Interviewer: How does a small protein grip a site where greasy side chains lie among charges and exposed backbone, mostly on loops? That is the problem posed by pyridoxal phosphate homeostasis protein from Saprospirales.

The target sequence is: MLEKILQELAAHQTQLVAVSKTHPASTIRRIYDAGQRDFGENKVQEITDKQEELPADIRWHFIGHLQTNKVKYITPFVHLIHSVDSAKVLKEINKRAGNDERRVDCLLQFKIAEEDTKYGLTLAEARELLQSDRYRAMENIRIVGVMGMATFTDDEQQVRTEFRRLKTIFDTLKQEFFADADHFKEISMGMSGDYQLAMEEGSTMVRIGSLIFGERDYQ

The starting design, a minibinder of 89 residues, is: MSSKEEYLEKALEVVKNIDRGYEPAYKAAEAYLKVLEEYVSGKSKYKSVEETRKRLGRIFNDHRYDFEESPSLEEKYKELVKLGKKILS

Predicted starting complex, target first:
Amino acid sequence: MLEKILQELAAHQTQLVAVSKTHPASTIRRIYDAGQRDFGENKVQEITDKQEELPADIRWHFIGHLQTNKVKYITPFVHLIHSVDSAKVLKEINKRAGNDERRVDCLLQFKIAEEDTKYGLTLAEARELLQSDRYRAMENIRIVGVMGMATFTDDEQQVRTEFRRLKTIFDTLKQEFFADADHFKEISMGMSGDYQLAMEEGSTMVRIGSLIFGERDYQ
Amino acid sequence: MSSKEEYLEKALEVVKNIDRGYEPAYKAAEAYLKVLEEYVSGKSKYKSVEETRKRLGRIFNDHRYDFEESPSLEEKYKELVKLGKKILS
């Protein structure tokens, strides 16, 4: 399954983030031994425990909601934070990354689905952040793209429309704020149920768990 | 019984058949069902369609990665969400 998924993704120049949440280090090591280096976690305690136990060349992605009081635990090692949805959390990442003498790459997370949630930026909020003197003073972070999650539905046309909305947001921000920034290039969208549609709509990075690790056996 | 009550009965059956080995996914499905039950019964402070959608959305997003634990959990959650849409329509 992993090899087949990687072949599909390579045809579209799309990267895999293997969502490892809930899997023990031994299971993750099996996928690592098969060549995978990008792994995603949605909880701070879990990512820190795994980072300490697993090989140092894993690129750890934080893909869940990030509370400001927990930022300090991941800035020493995190490869990419997908879930930046406020100026407050970005400020904390900048502060802690500076203390760790690192520059931490971040994606801005946007609301693109119909589910009503408190997480994710609107385009207006992103513009306000990126225009601010506070953002311009942040030296220890780098915004490298955007992230979003589509509505959880079998309606493929709705999912495509929502992915196109994220692509449009990306293009708008690239033009307005990142025209000279080659590093602003990532579109993180697509999960186990919709990654193929995401690839067709311009995703550069998909977050897949169950298709990579399979179902748990609870016998 | 009304069509909403019929859809709620189907939602209950979906939740009954969810694998209980992964507690966060099972608890999220139970919370989702409870919100639907309160709506259909008319006994909840969450009687408006809009307020109900907001509460369901928060459960869904708080657990978005939990129902990817397996393809079978993902299938069950999609069915539950589909039934919820019918109830709220």

Designer: It has to cover the greasy surface while finding partners for the polar groups it buries. All structures and binding effects here are computed, and none is measured. Each variant is compared with the reference, meaning the best design so far.

Interviewer: Is G to N at position 57 likely to make the binder stickier toward the target?

Designer: No, it is predicted to be less sticky. This glycine in helix 3 only grazes target E115 and D116. There may be little room for a side chain, but the variant has no reliable modelled pose to confirm that.

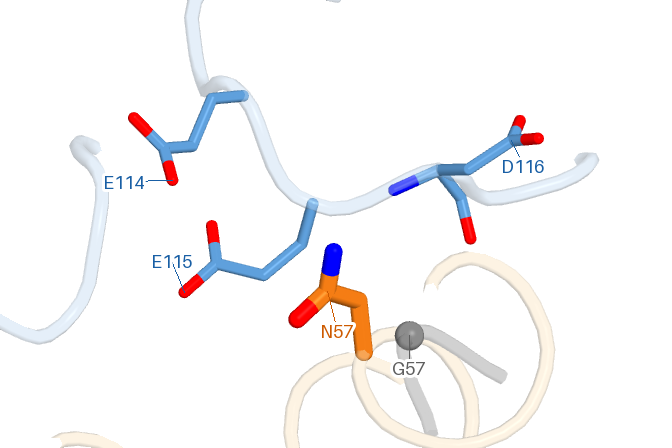
G to N at position 57, overlaid on the reference pose, with the old side chain gray, the new one orange, and target E114, E115 and D116 blue. The close-ups each come from a single predicted structure, whose polar contacts are dashed; only those that persist from model to model count as bonds in the text.

Interviewer: With K to L at position 78, does the binder still hold on as well?

Designer: Yes, and even better in the prediction, so this becomes the reference. In helix 4, lysine lies against target F152 and forms a salt bridge with D154. Leucine gives up the bridge but touches target F152, T153 and D154. Although binder R64 loses contact with F152, nonpolar coverage seems worth more here than the charge pair.

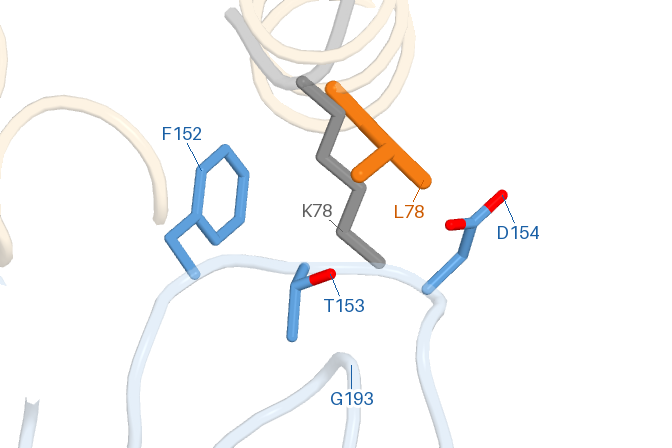
K to L at position 78, with target F152, T153, D154 and G193.

Interviewer: Is binding diminished by N to S at position 61 together with Y to G at position 65?

Designer: Yes, predicted binding is greatly diminished, with no dependable pose. Both sit in helix 3, where N61 touches target T117. Binder Y65 nestles among target K21, N42, I63 and M191, hydrogen bonding to R207 and the I63 backbone. Removing that ring is the likelier cause, though this pair cannot separate the two effects.

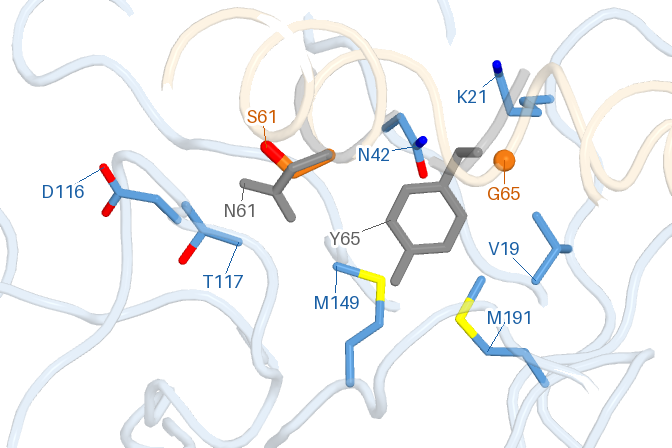
Y to G at position 65 and N to S at position 61, with target residues including K21, N42, T117 and M191.

Interviewer: If we change Y to W at position 65, do we lose affinity?

Designer: Yes, predicted affinity falls. Tryptophan still meets target K21, I63 and M191 and adds V19, but loses the N42 contact and the hydrogen bonds to I63 and R207. A bigger ring apparently cannot make up for those polar links.

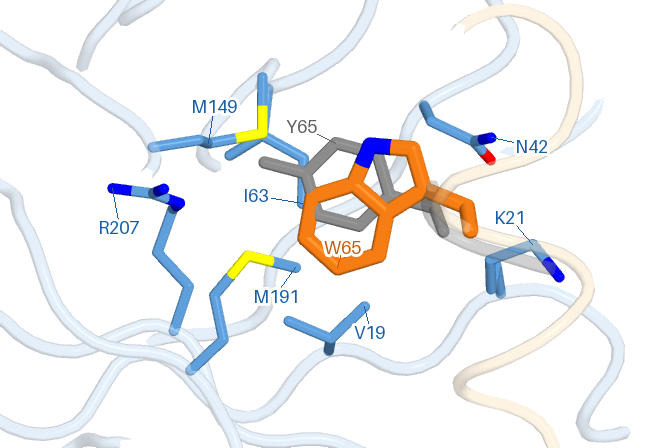
Y to W at position 65, with target residues including V19, K21, I63 and R207.

Interviewer: Is Y to F at position 77 likely to make the binder stickier?

Designer: No, binding is expected to stay about the same, and the reference stands. Either ring rests against target F152 from helix 4, which suggests that this hydroxyl adds little.

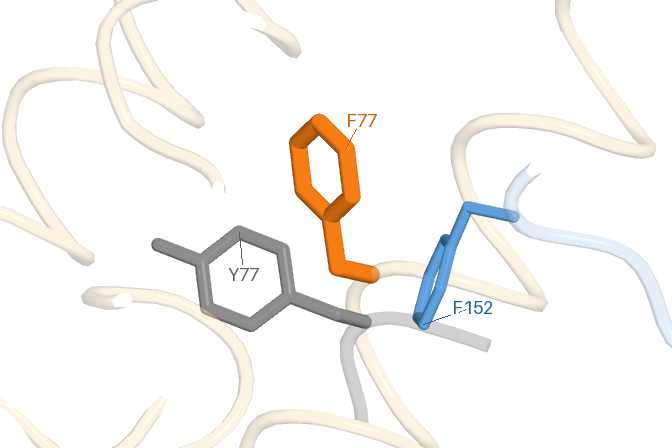
Y to F at position 77, with target F152.

Interviewer: Does the variant with Y to D at position 22 hold on as well as before?

Designer: Yes, about as well, as modelled. This loop tyrosine hydrogen bonds to target K21 and touches target T22, whereas aspartate makes no lasting contact. Other contacts come and go, including a new salt bridge from binder R64 to target D194, and may balance the loss. The reference keeps tyrosine.

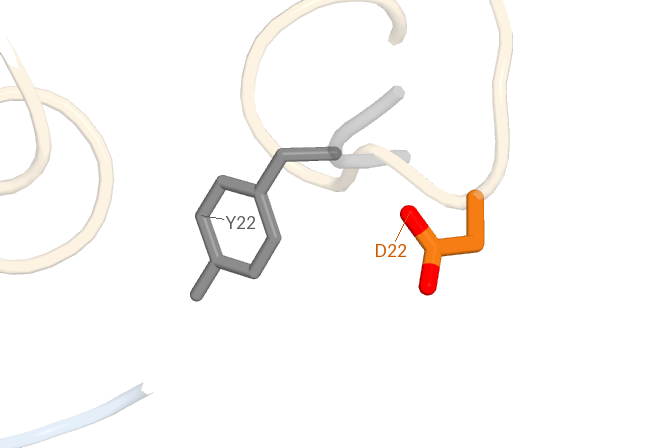
Y to D at position 22, with the old binder overlaid on the new pose and no target residue near enough to draw.

Interviewer: Is binding diminished by Y to E at position 65 plus E to L at position 74?

Designer: Yes, sharply in the prediction, and no trustworthy pose emerges. Glutamate puts a charge where the tyrosine ring meets greasy target residues. In helix 4, binder E74 touches target F152 and hydrogen bonds to S210, a bond that leucine's side chain cannot make. Either replacement could be responsible.

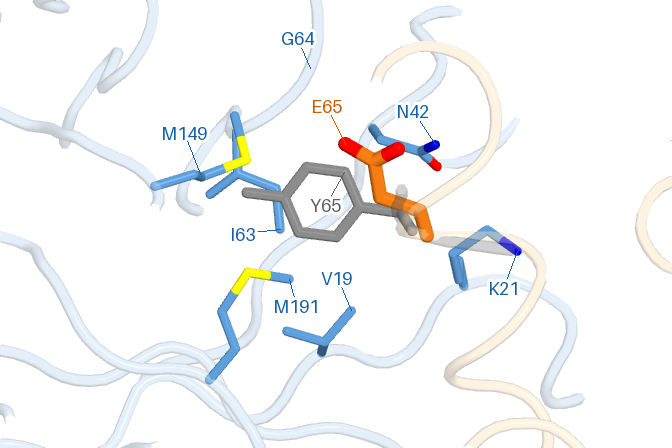
Y to E at position 65, overlaid on the reference pose, with target residues including K21, N42, I63 and M191.

Interviewer: If we change Y to F at position 65, do we lose affinity?

Designer: Yes, computed affinity falls steeply. Phenylalanine lacks only the hydroxyl, so the bonds to target R207 and the I63 backbone look important. The variant cannot be placed with confidence, and the contacts leave unexplained why tryptophan does less harm.

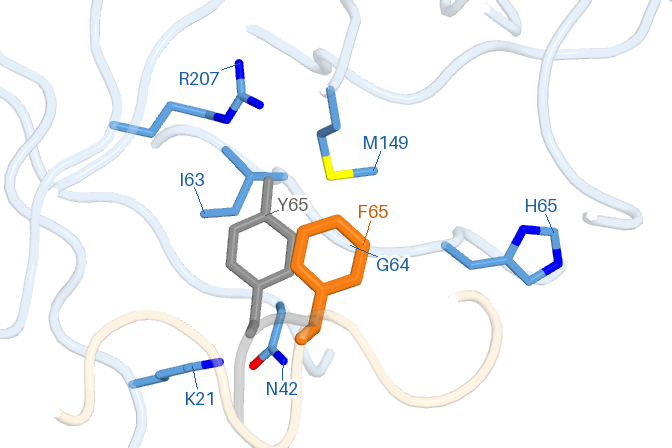
Y to F at position 65, with target residues including K21, N42, I63 and R207.

Interviewer: Is R to Y at position 64 likely to make the binder stickier?

Designer: No, the prediction is less sticky. From helix 3, arginine lies along target M149 and M191. Tyrosine keeps both and adds F152, so the contacts don't explain the drop. Touching more residues need not improve a design.

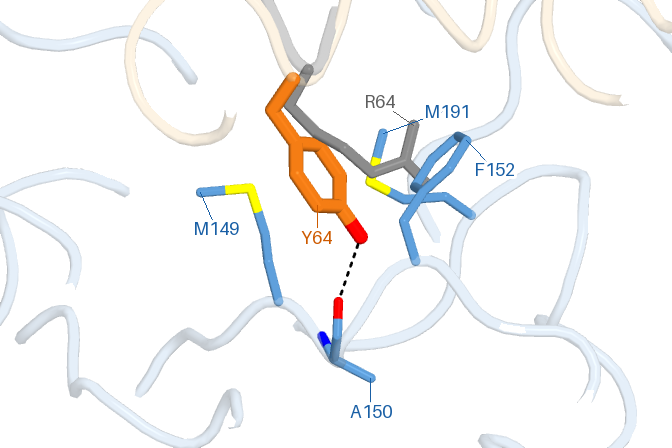
R to Y at position 64, with target M149, A150, F152 and M191.

Interviewer: With L to W at position 78, does the binder still hold on as well?

Designer: No, it is predicted to hold on far less well, so leucine stays. Leucine fits against target F152, T153 and D154, while the tryptophan variant finds no convincing pose. Its rigid double ring is probably too bulky for that space.

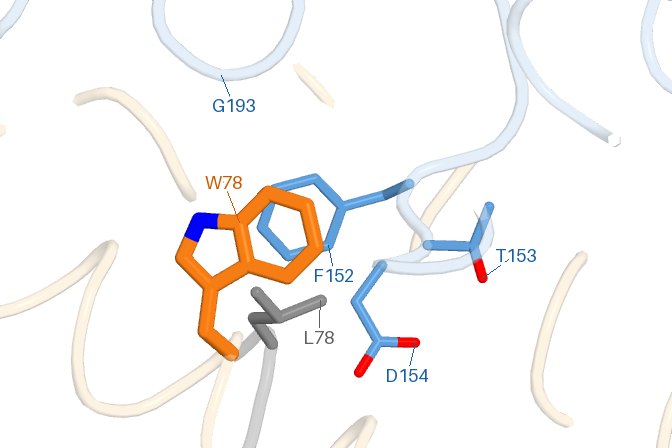
L to W at position 78, with target F152, T153, D154 and G193.

Interviewer: Is binding diminished in the variant with F to V at position 67?

Designer: No, predicted binding is greatly enhanced, and this becomes the reference. The phenylalanine in helix 3 has no persistent target contact in the outgoing reference, whereas valine meets target F152. Binder R64 regains F152 and bonds to the target's A150 backbone, and binder N61 bonds to the F152 backbone. Despite lost contacts at binder K54 and K82, the smaller side chain seems to let the helix settle against this loop.

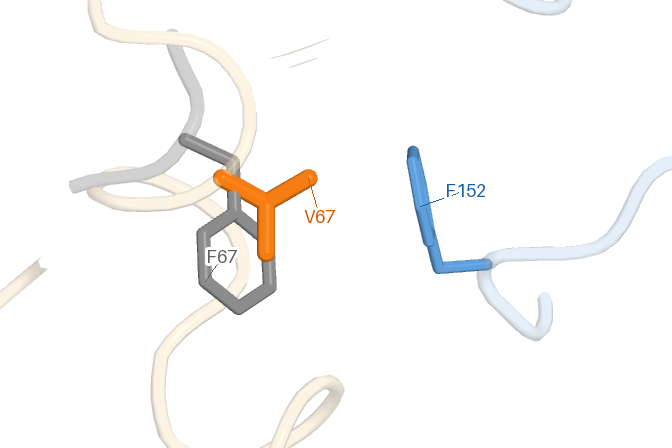
F to V at position 67, with target F152.

Interviewer: If we change E to M at position 69, do we lose affinity?

Designer: Yes, a large loss is predicted. This glutamate at the end of helix 3 forms salt bridges with target K21 and R216 and hydrogen bonds with T22 and Y218. Methionine instead contacts target F152 and S210, and binder Y22 and Y65 lose contacts with K21. Without the charge, the binder appears to shift on the site.

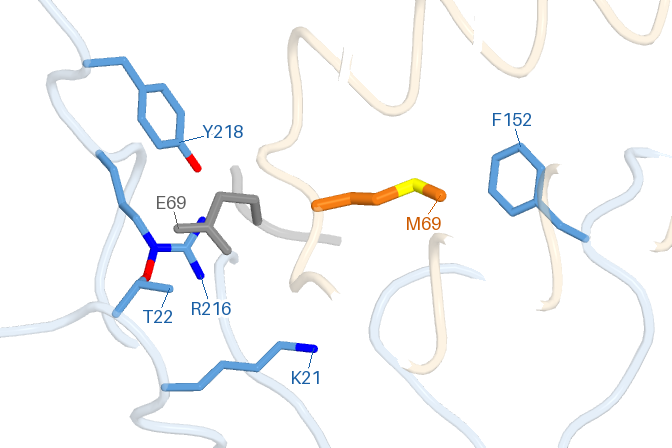
E to M at position 69, with target K21, T22, F152, R216 and Y218.

Interviewer: Is D to L at position 19 likely to make the binder stickier?

Designer: No, modelled binding is essentially unchanged, and aspartate stays. It sits in a loop and only brushes target Y218, while leucine finds no stable partner. The position seems too peripheral to matter much.

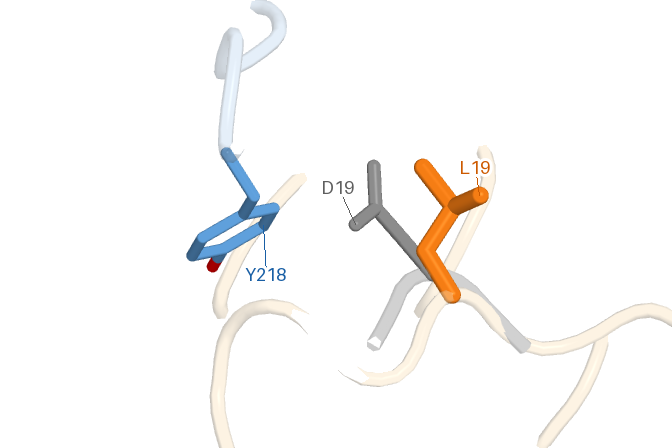
D to L at position 19, with target Y218.

Interviewer: With F to I at position 60 and Y to A at position 77, does the binder hold on as well?

Designer: Yes, it is expected to hold on even better, and both replacements carry forward. These positions, in helices 3 and 4, touch target F152 before and after. Binder E68 gains hydrogen bonds to the backbone of target G209 and S210 while losing one to G193, and binder N61 loses its bond to F152. Less bulk may allow better seating, but neither replacement can take the credit alone.

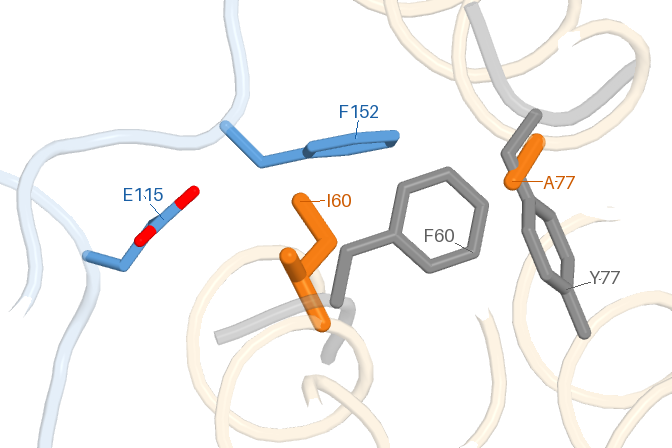
F to I at position 60 and Y to A at position 77, with target E115 and F152.

Interviewer: Is binding diminished by N to S at position 61 on its own?

Designer: No, it is enhanced in the prediction, and serine joins the reference. It keeps asparagine's contact with target T117 and adds a hydrogen bond to the D116 backbone, which its short reach seems to suit. That points to glycine at position 65 as the trouble in the earlier pair, although the surrounding design now differs.

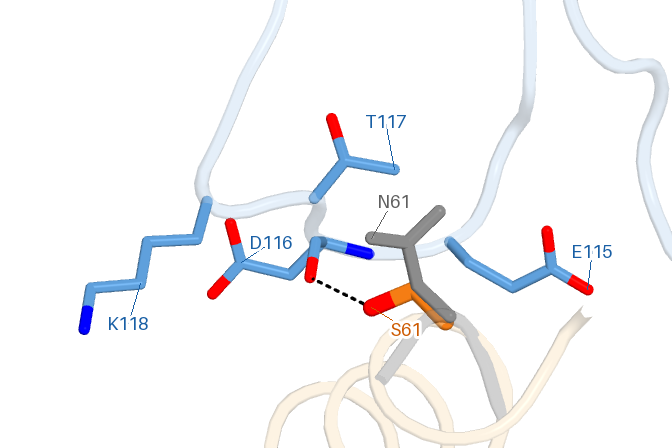
N to S at position 61, with target E115, D116, T117 and K118.

Interviewer: If we change V to R at position 81, do we lose affinity?

Designer: Yes, predicted affinity drops a long way. Valine in helix 4 leans on target F152. Arginine instead bonds to that residue's backbone and pairs with target E115, while binder R58 and S61 lose their bonds to the D116 backbone. The new polar links apparently cannot repay the disturbed fit.

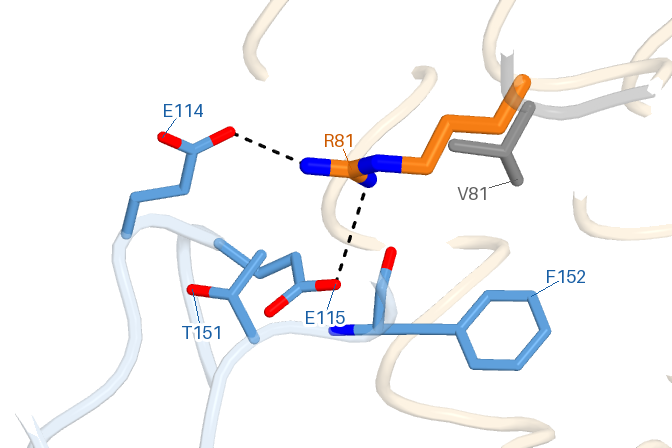
V to R at position 81, with target E114, E115, T151 and F152.

Interviewer: Are Y to N at position 22 and Y to M at position 65 together likely to make the binder stickier?

Designer: No, the variant is predicted to be far less sticky. Asparagine keeps contact with target Y218 but loses K21 and T22. Methionine touches only target K21 and M191, without tyrosine's bonds to I63 and R207. The earlier single replacements suggest that position 65 accounts for most of the loss.

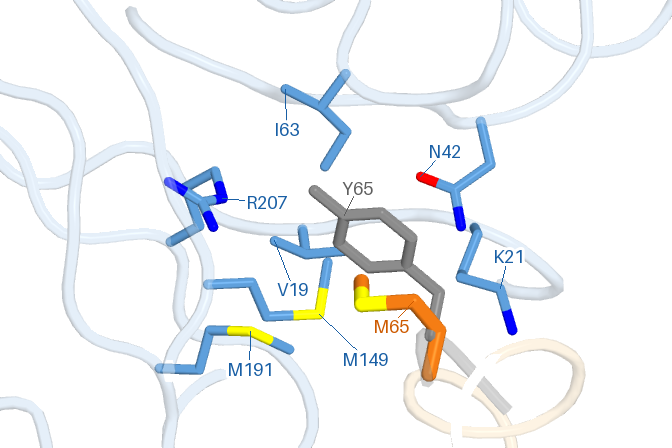
Y to M at position 65, with target residues including K21, I63, M191 and R207.

Interviewer: With D to Y at position 66, does the binder still hold on as well?

Designer: No, its modelled hold is much weaker. Aspartate in helix 3 forms a salt bridge with target K21. Tyrosine touches that lysine and hydrogen bonds to target K43, while binder E68 loses its bonds to target S192. A neutral ring seems a poor substitute for the negative charge.

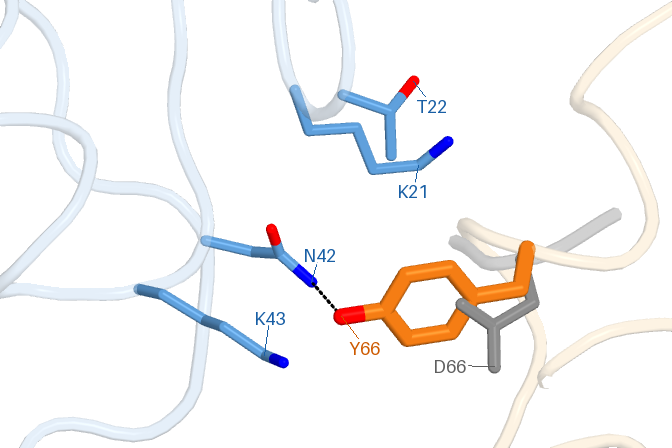
D to Y at position 66, with target K21, T22, N42 and K43.

Interviewer: Which design comes out best overall?

Designer: The one combining K to L at position 78, F to V at position 67, F to I at position 60, Y to A at position 77 and N to S at position 61. It is predicted to bind far better than the start, with a confidently modelled interface.

Its sequence is: MSSKEEYLEKALEVVKNIDRGYEPAYKAAEAYLKVLEEYVSGKSKYKSVEETRKRLGRIISDHRYDVEESPSLEEKALELVKLGKKILS

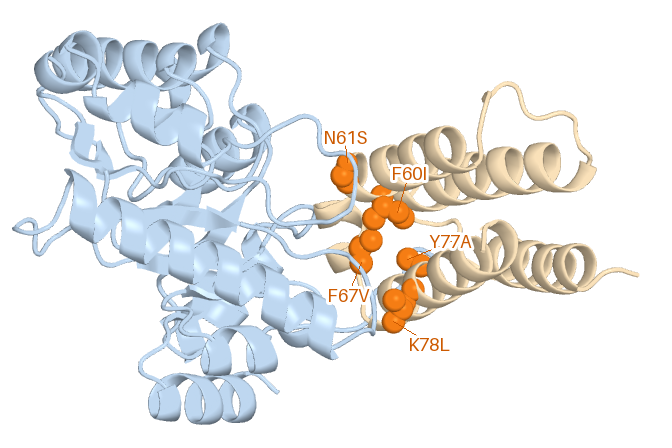
The final complex, with the target pale blue, the binder pale orange and side chains that differ from the start as orange spheres.

Interviewer: So what does this target want from a binder?

Designer: The predictions favor tyrosine at position 65, with its ring among target K21, I63 and M191 and its hydroxyl reaching R207 and the I63 backbone. They favor acidic side chains at positions 66 and 69, facing target K21 and, for the latter, R216. Arginine is preferred to tyrosine at position 64, and serine to asparagine at position 61. Binder E68 and E74 add modelled hydrogen bonds around target S192, G193 and S210, though neither is varied alone.

Around target F152, the predictions favor modest nonpolar side chains: binder I60, V67, A77, L78 and V81. They argue against large rings at positions 67 and 78, arginine at position 81, and giving up the hydroxyl at position 65 or the charges at positions 66 and 69. Binder loop positions 19 and 22 look more forgiving.